Mutations in an antibody Fv modelled against an anti-sigma factor antagonist

The target is an anti-sigma factor antagonist from Bacillaceae.

Target sequence: MEMRQGAICTLTWTEDITLNNVESFRQALEQLLTERADQLIVNMEAVSYINSAGLGMIADSVMAARARQKELVVAGVKGSLAEIFHIVKFSSFIKLFATEKEAIDYFSGE

Starting Fv, numbered sequentially along each chain: VH: QVQLVQSGAEVKKPGASVKVSCKAFGYKLNFRFLHWVRQAPGQGLEWVGWILPFIDATNYAQKFQGRVTMTRDTSISTAYMELSRLRSDDTAVYYCARNGYLSDAFDIWGQGTMVTVSS VL: DIQMTQSPSSVSASVGDRVTIACRASESIRDGLNWYQQRPGKAPQLLIYAADNLESGVPSRFSGSGSGTDFTLTINSLQPEDFATYYCQQSDIRGVTFGGGTKLEIK

Backbone model:
């Protein structure tokens, strides 16, 4: 995983999210929420699968960001991952982007 | 103490509907997937579907598409499963069950609700 | 849909015996396979999650193994309370499938 800091803070996750690493994913999300930036991206471009625990952690982090006057969006939602996010109706809840560039463009157009 | 408590047994005629409730104690219903599973007498376990309560997202097994509706009322920590156009082969014990914190396994189960469909 | 084939459908064994139950998935499972114990008239109880992780409070005589498509549950030194029905399960956002069950009976 990598964390890039600036006006927009981006967490890049590179593995499928399963039992083996979902607690580490939770901790990375918690660290992202504590960054000074108000515009947060979770880049999942390298991810093709997330289990229900990981989905719950994303939802919880979005709500925690909102409570702190921040916005968290998810990038890299394409292919099989897009199907998962569609099934859980997350597009009605958070902004989803196919690429990190689109997520950055979303924040910069404000 | 975490538990799931279900509504009582139901006897229904073919063609009717049944609505089973599942009340959660000791945890917040919102962000945990809740599943419904049934078991006909002497038979195995059959998954019906899940609900993710905070956004009312549902996913139903193909067999039940068009006949099952899963809903919730998070203000009273309660989920519901309604099965319509009942047939005699819908006679079963219906369970609700919760996903575990770190896994997709079902760590807490309700006690079950017997639904009997007979003329 | 992922199909779960569980074998045997029943097994007779004595207290103290070692029993192995097999479960095969029709395609590879990402987060592993779960095992449940169901005593007569009771709800199922989680035994093992993600192939080989023992649920809290489950005796160490239970163990799970396997990956991909082939999984096993092993019960070492059977106790009287272990005579029950056992189910394997795959669970995924797209859907959940149980094996057909294995009834473990006293010989």
């Amino acid at each position: 995983m990598e964390m890039r800091q600036g006006a927009i803070c981006t967490l890049t996750w590179t593995e499928d999210i399963t039992l083996n690493n979902v607690e580490s994913f939770r901790q990375a999300l918690e660290q992202l929420l504590t960054e000074r930036a108000d515009q947060l991206i979770v880049n999942m471009e390298a991810v093709s699968y997330i289990n229900s625990a990981g989905l719950g952690m994303i939802a919880d982090s979005v709500m925690a960001a909102r409570a702190r006057q921040k916005e968290l969006v998810v990038a890299g939602v394409k292919g099989s991952l897009a199907e998962i996010f569609h099934i859980v109706k997350f597009s009605s809840f958070i902004k989803l982007f196919a690429t990190e560039k689109e997520a950055i463009d979303y924040f910069s157009g404000e | 103490q975490v538990q799931l408590v279900q509504s009582g047994a139901e006897v229904k005629k073919p063609g009717a509907s049944v609505k089973v409730s599942c009340k959660a104690f000791g945890y917040k219903l919102n962000f945990r997937f809740l599943h419904w599973v049934r078991q006909a007498p002497g038979q195995g376990l059959e998954w019906v579907g899940w609900i993710l309560p905070f956004i009312d997202a549902t996913n139903y097994a193909q067999k039940f598409q068009g006949r099952v509706t899963m809903t919730r009322d998070t203000s009273i920590s309660t989920a519901y499963m309604e099965l319509s156009r009942l047939r005699s082969d819908d006679t079963a014990v219906y369970y609700c069950a919760r996903n575990g914190y770190l896994s997709d396994a079902f760590d807490i189960w309700g006690q079950g609700t017997m639904v009997t469909v007979s003329s | 849909d992922i199909q779960m084939t569980q074998s045997p459908s029943s097994v007779s064994a004595s207290v103290g015996d070692r029993v192995t139950i097999a479960c095969r998935a029709s395609e590879s499972i990402r987060d592993g396979l779960n095992w449940y114990q169901q005593r007569p008239g009771k709800a199922p109880q989680l035994l093992i999650y993600a192939a080989d992780n023992l649920e809290s409070g489950v005796p160490s005589r239970f163990s799970g193994s396997g990956s991909g498509t082939d999984f096993t549950l092993t019960i070492n030194s059977l106790q009287p309370e272990d005579f029950a029905t056992y189910y394997c399960q795959q669970s995924d956002i797209r859907g959940v499938t149980f094996g057909g069950g294995t009834k473990l009976e006293i010989k």

All structures and changes in binding described here are computed predictions, not laboratory measurements.

Candidate 1. Heavy-chain Phe54Trp is paired with light-chain Asp31Gln. Phe54 rests against target Ala59, Phe90 and Phe93, while Asp31 touches target Thr18 and hydrogen-bonds to Asn51 and the Leu19 backbone. Of the starting design and this candidate, the better predicted binder is the starting design, which is retained. Trp54 keeps the same partners, but Gln31 loses both hydrogen bonds. That loss is the likelier cause, although neither mutation is tested alone.

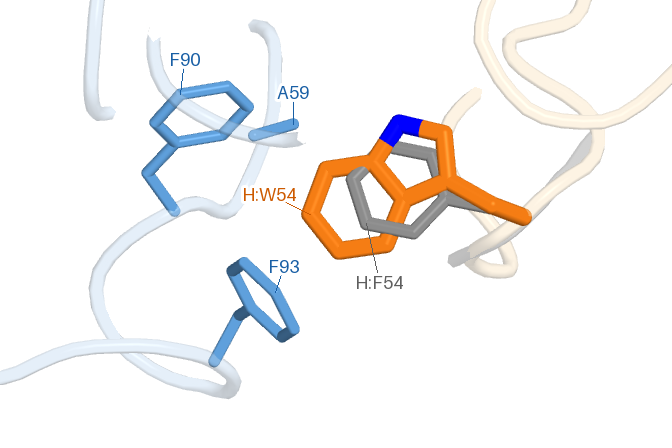
Heavy-chain Phe54Trp, with the old side chain in gray, the new one in orange, and target Ala59, Phe90 and Phe93 in blue. Each close-up shows one of several predicted models, with close polar atoms joined by dashes; only those that persist from model to model count as bonds in the text.

Candidate 2. Light-chain Tyr49Thr shortens a framework residue that lies against target Leu19. The Fv is predicted to bind about as before, and the mutation is not kept. Threonine only grazes Leu19, suggesting that this ring contact contributes little.

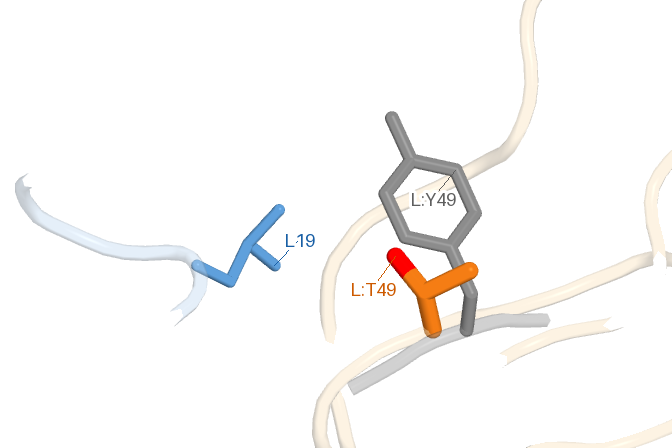
Light-chain Tyr49Thr beside target Leu19.

Candidate 3. Heavy-chain Asn99Val and Leu102Asn alter CDR-H3, where Asn99 hydrogen-bonds to target Ser52 and Leu102 touches target Val22. Predicted engagement improves, making this the best design so far. Val99 gives up its hydrogen bond, while Asn102 contacts target Leu19 and Val22 and bonds through its backbone to Asn51. Heavy-chain Phe31 and Phe33 also gain contacts with target Asp60 and Leu55, respectively. The loop may sit better, but the credit belongs to the pair.

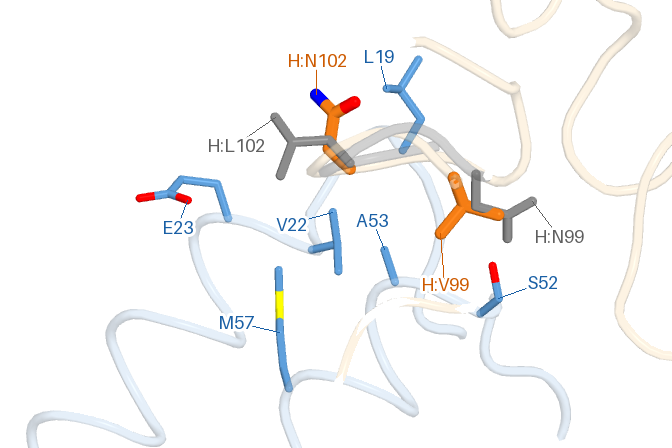
Heavy-chain Asn99Val and Leu102Asn with target Leu19, Val22 and Ser52.

Candidate 4. Heavy-chain Phe33Ser accompanies light-chain Asp31Met. Phe33 contacts target Ser52, Leu55 and Val88, and Asp31 bonds to target Leu19 and Asn51. The pair is predicted to be detrimental and is dropped. Ser33 retains only a faint contact with target Ser52, and Met31 exchanges the hydrogen bonds for packing against target Thr18 and Tyr49. Either the lost ring or the lost polar bonds could be responsible.

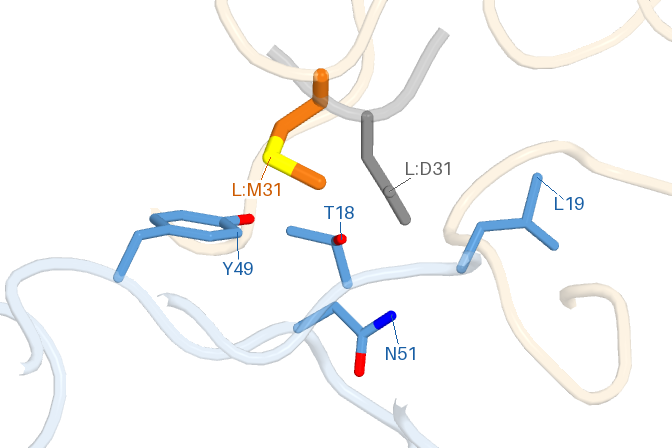
Light-chain Asp31Met with target Thr18, Leu19, Tyr49 and Asn51.

Candidate 5. The mutations are heavy-chain Tyr101Leu and Asn102Asp. Tyr101 hydrogen-bonds to target Glu23 and Arg26, and Asn102 meets target Leu19, Val22 and Asn51. The prediction classes the pair as affinity-neutral, and it is not adopted. Leu101 makes little contact, while Asp102 loses target Val22 but keeps Leu19 and the backbone bond to Asn51. The tyrosine's hydrogen bonds appear dispensable, perhaps because water can replace them.

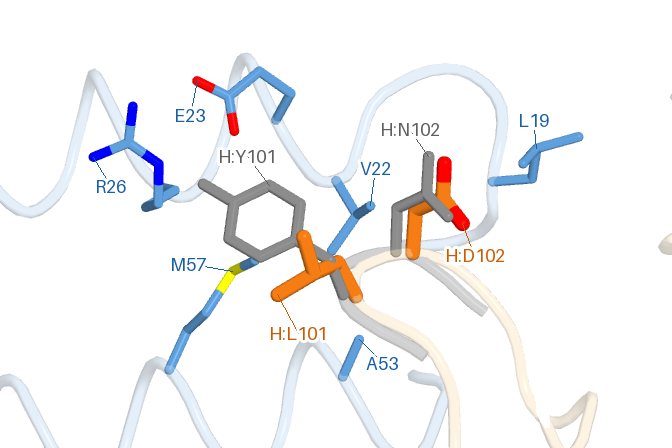
Heavy-chain Tyr101Leu and Asn102Asp with target Leu19, Val22, Glu23 and Arg26.

Candidate 6. Heavy-chain Asp104Tyr is combined with light-chain Arg30Phe. Asp104 hydrogen-bonds to the backbone and side chain of target Ser52, while Arg30 forms a salt bridge with target Asp16 and touches target Tyr49. Of the two designs, the best so far is by a wide margin the better predicted binder, and it stays. Tyr104 contacts target Leu19, Asn51 and Ser52 and bonds to target Tyr49, which Phe30 also touches. However, the Ser52 bonds, the salt bridge and the bond from heavy-chain Asn102 to target Asn51 disappear. Aromatic packing seems a poor substitute for this polar network.

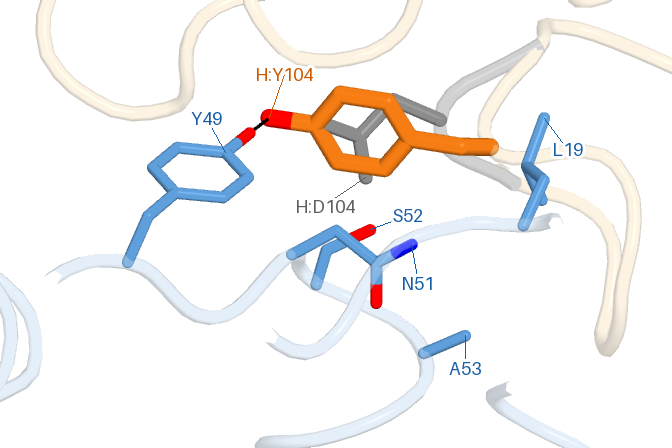
Heavy-chain Asp104Tyr with target Leu19, Tyr49, Asn51 and Ser52.

Candidate 7. The light chain receives Tyr49His and Ile93Leu. Its Tyr49 touches target Leu19, and its Ile93 nestles among target Ser52, Leu55, Ile84, Ile87 and Val88. The Fv is now expected to bind far less readily, and both mutations are discarded. His49 preserves its contact, but Leu93 reaches only target Ser52 and Leu55, and heavy-chain Asn102 loses its backbone bond. Isoleucine's branching probably fits this hydrophobic patch better than leucine's.

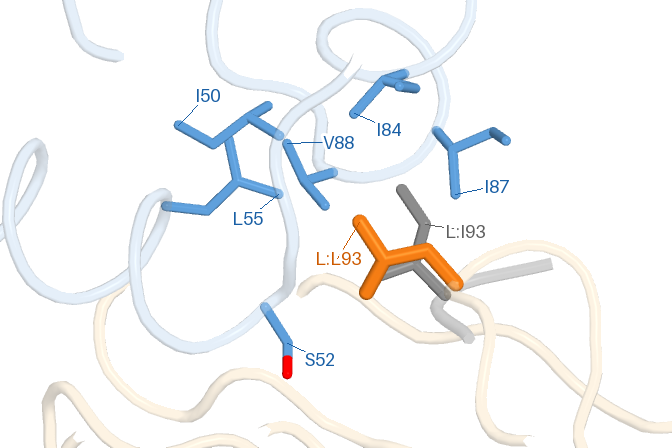
Light-chain Ile93Leu with target Ser52, Leu55, Ile84, Ile87 and Val88.

Candidate 8. Light-chain Ile93Phe alone replaces the isoleucine in that same patch. Predicted engagement is reduced, so isoleucine stays. The ring keeps most partners but loses target Ile87. Heavy-chain Asn102 again loses its bond to target Asn51, although heavy-chain Asp104 gains contacts nearby. Shape, beyond hydrophobicity, appears to matter here.

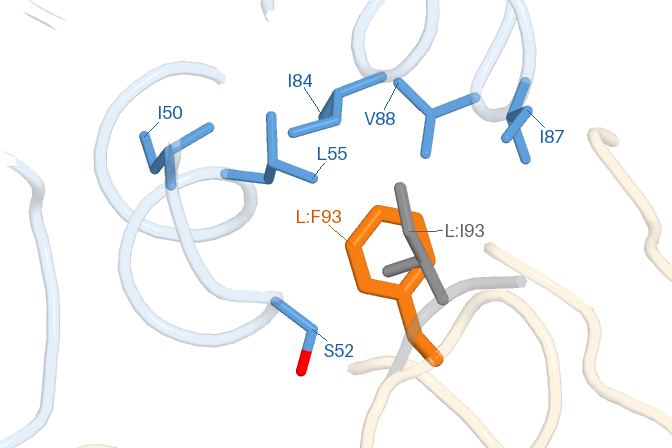
Light-chain Ile93Phe with target Ser52, Leu55, Ile84, Ile87 and Val88.

Candidate 9. Heavy-chain Trp50Arg replaces a CDR-H2 ring lying against target Ile87 and Val88. The mutation is predicted to be neutral for binding and is not carried forward. Arginine only brushes those residues, but new hydrogen bonds join the heavy-chain Thr58 backbone to target Lys89 and heavy-chain Asn59 to the target Ile87 backbone. These may offset the lost packing.

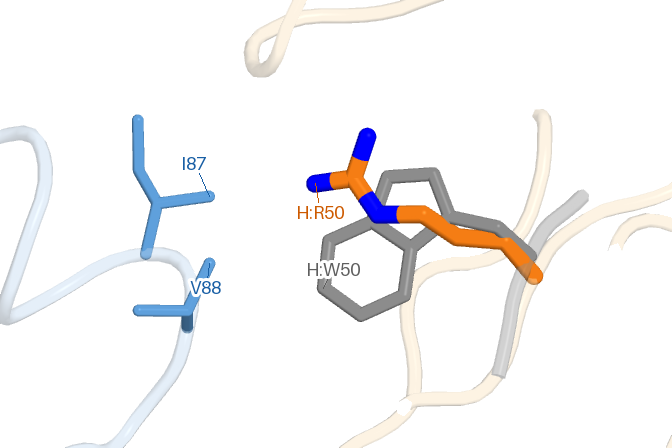
Heavy-chain Trp50Arg with target Ile87 and Val88.

Candidate 10. Heavy-chain Phe31Tyr comes with light-chain Asp92Ser. Phe31 covers target Ala59, Asp60 and Met63, whereas Asp92 scarcely reaches target Tyr49. The pair is classed as neutral for predicted affinity and is set aside. Tyr31 keeps the same partners, and Ser92 has no stable contact. The ring apparently does the same job with or without a hydroxyl.

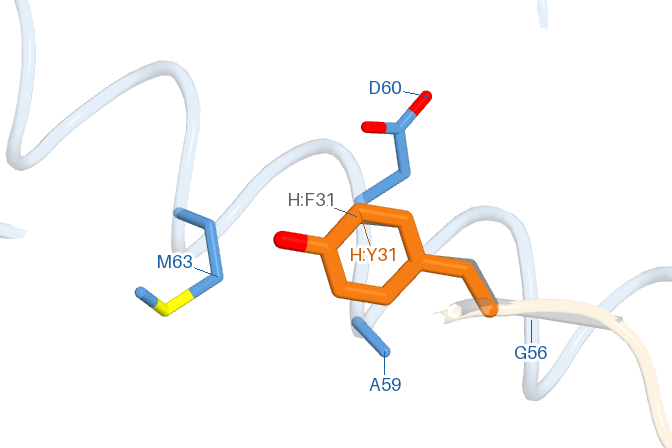
Heavy-chain Phe31Tyr with target Ala59, Asp60 and Met63.

Candidate 11. Heavy-chain Tyr101Asp is paired with light-chain Arg94Tyr in CDR-L3. Tyr101 bonds to target Glu23 and Arg26, and Arg94 touches target Ile87. Compared with the best design so far, the candidate is the better predicted binder and takes its place. Asp101 makes little contact, while Tyr94 lies against target Glu83 as well as Ile87. Broader coverage of that helix plausibly helps, though a contribution from Asp101 cannot be excluded.

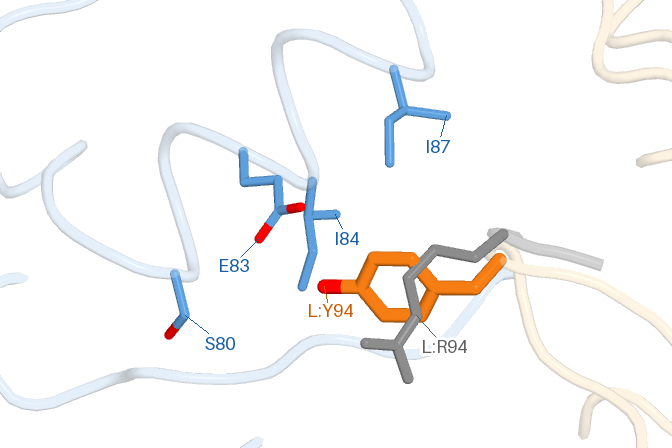
Light-chain Arg94Tyr with target Glu83, Ile84 and Ile87.

Candidate 12. Heavy-chain Ser103Trp joins light-chain Tyr94Lys. Ser103 skims target Leu19 and Asn51 to Ala53, and Tyr94 contacts target Glu83 and Ile87. The Fv is predicted to bind much less readily, and the pair is rejected. Lys94 forms a salt bridge with target Glu83 but leaves Ile87. Trp103 meets target Leu19, while neighbouring heavy-chain Asn102 loses target Val22 and Asn51. The bulky indole may displace CDR-H3, and removing the tyrosine may add to the cost.

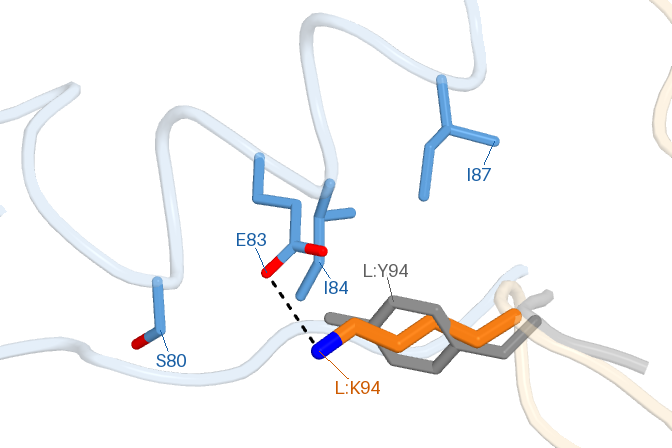
Light-chain Tyr94Lys with target Glu83, Ile84 and Ile87.

Candidate 13. Heavy-chain Leu52Phe enlarges a CDR-H2 residue that touches target Phe90. Modelled engagement improves, and this becomes the best design so far. Phe52 keeps that contact and adds target Gly56 and Ala59, while heavy-chain Phe54 shifts from target Ala59 and Phe90 to Met63. The small glycine and alanine probably leave room on the helix for a flat ring.

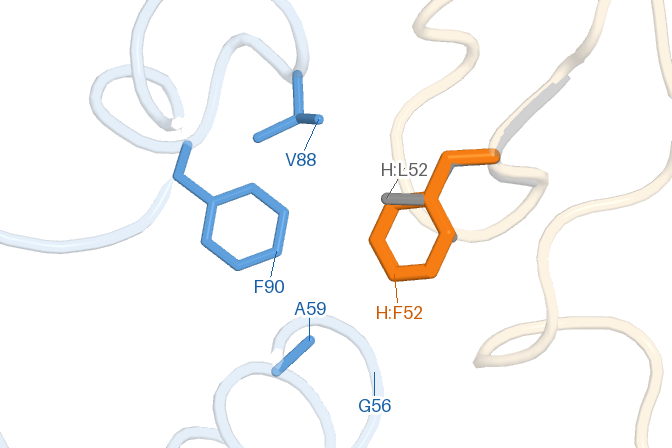
Heavy-chain Leu52Phe with target Gly56, Ala59 and Phe90.

Candidate 14. Heavy-chain Trp50Val changes the residue resting on target Ile87 and Val88. It is predicted to be detrimental, and tryptophan is retained. Valine makes no lasting contact, and light-chain Ile93 trades target Ile87 for Ile84. Valine is probably too short and, unlike arginine earlier, brings no compensating hydrogen bonds nearby.

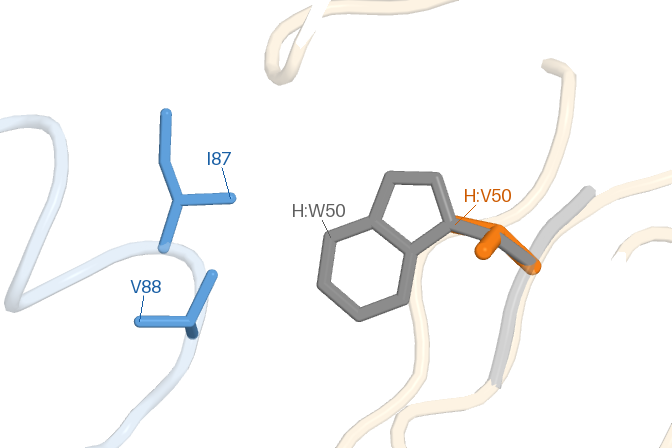
Heavy-chain Trp50Val with target Ile87 and Val88.

Candidate 15. Heavy-chain Trp50Tyr and Ala57Leu both fall in CDR-H2. Trp50 contacts target Ile87 and Val88, and Ala57 contacts target Val88 and Lys89. The prediction classes the pair as strongly affinity-reducing, and it is dropped. Tyr50 hardly reaches target Ile87, while Leu57 keeps alanine's partners. Heavy-chain Ile55 loses target Lys89, and light-chain Tyr94 loses target Glu83. Reduced ring contact and crowding by leucine may both contribute.

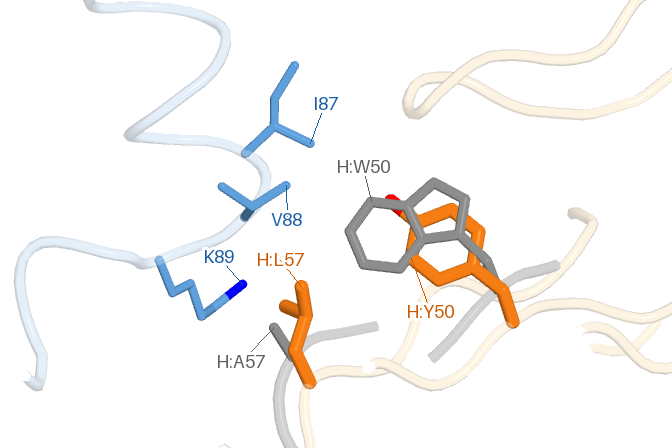
Heavy-chain Trp50Tyr and Ala57Leu with target Ile87, Val88 and Lys89.

Candidate 16. Heavy-chain Phe33Gln accompanies light-chain Tyr94Met. Phe33 touches target Ser52, Leu55 and Val88, and Tyr94 now spans target Glu83, Ile84 and Ile87. Of the two designs, the best so far is predicted to bind far better and is kept. Gln33 retains only target Ser52, and Met94 only target Ile87. Flexible side chains seem to cover these helices less well than rings, although the two effects cannot be separated.

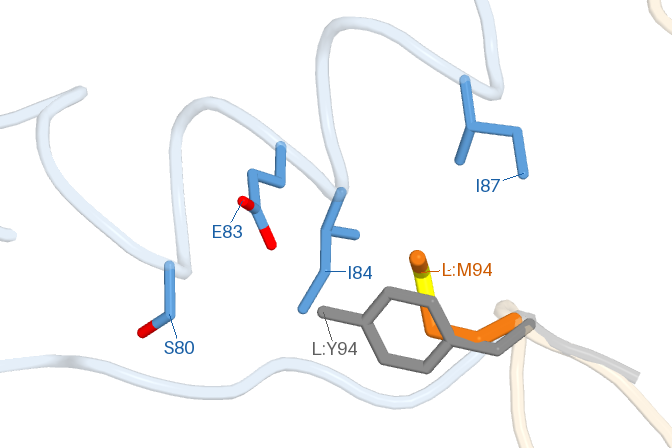
Light-chain Tyr94Met with target Glu83, Ile84 and Ile87.

Candidate 17. The mutations are heavy-chain Ile55Tyr and Asp104Ser. Ile55 lies against target Lys89 and Phe93, and Asp104 hydrogen-bonds to target Ser52. Predicted engagement falls sharply, and neither is kept. Tyr55 preserves its contacts and adds target Ser92, but Ser104 loses the hydrogen bonds. As in candidate 6, removing the aspartate is the likely cause, though it is never tested alone.

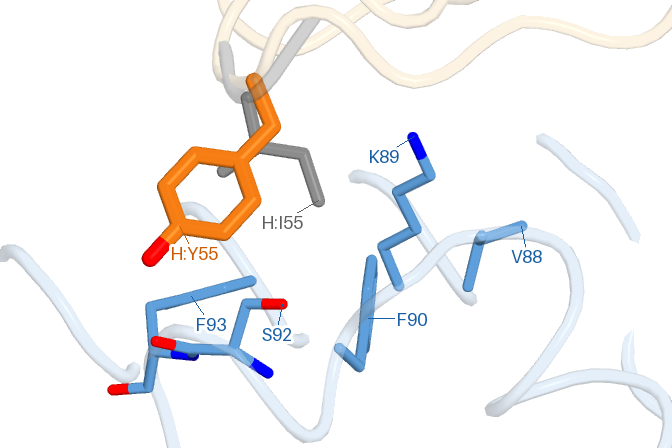
Heavy-chain Ile55Tyr with target Lys89, Ser92 and Phe93.

The best design overall is candidate 13, which carries heavy-chain Leu52Phe, Asn99Val, Tyr101Asp and Leu102Asn with light-chain Arg94Tyr. It is predicted to bind far better than the starting Fv, and its interface is modelled with confidence.

Final sequence: VH: QVQLVQSGAEVKKPGASVKVSCKAFGYKLNFRFLHWVRQAPGQGLEWVGWIFPFIDATNYAQKFQGRVTMTRDTSISTAYMELSRLRSDDTAVYYCARVGDNSDAFDIWGQGTMVTVSS VL: DIQMTQSPSSVSASVGDRVTIACRASESIRDGLNWYQQRPGKAPQLLIYAADNLESGVPSRFSGSGSGTDFTLTINSLQPEDFATYYCQQSDIYGVTFGGGTKLEIK

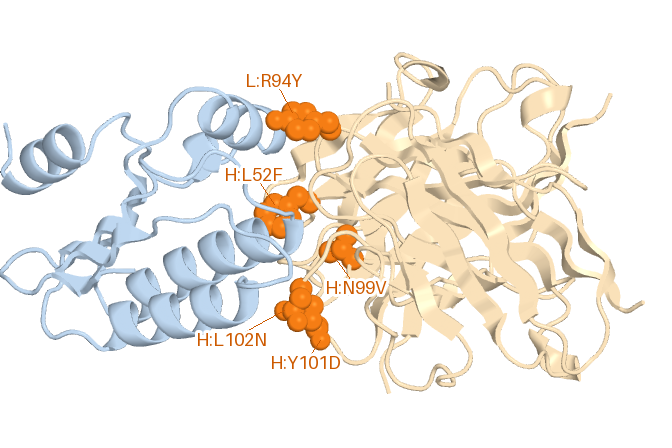
The final complex, with the target in pale blue, the Fv in pale orange and the side chains that differ from the start as orange spheres.

Against this target, the predictions favor closely fitted hydrophobic side chains on the helices. The clearest gain is phenylalanine at heavy-chain 52, over target Gly56, Ala59 and Phe90. Isoleucine is preferred at light-chain 93, against target Leu55, Ile87 and Val88. Heavy-chain 50 suits tryptophan and, in an earlier design, tolerates arginine. Paired mutations also point to rings at heavy-chain 33 and light-chain 94, while heavy-chain 31 accepts phenylalanine or tyrosine.

Around target Asn51 and Ser52, the predictions favor hydrogen bonds from an aspartate at heavy-chain 104 and from the backbone of heavy-chain 102, where asparagine or aspartate serves. Light-chain Arg30, which pairs with target Asp16, and light-chain Asp31 also seem worth keeping, again on evidence from paired mutations.

The predictions disfavor reshaping light-chain Ile93, placing a short side chain at heavy-chain 50, and trading the bonds to target Ser52 for packing. Less certainly, they also disfavor added bulk at heavy-chain 57 or 103.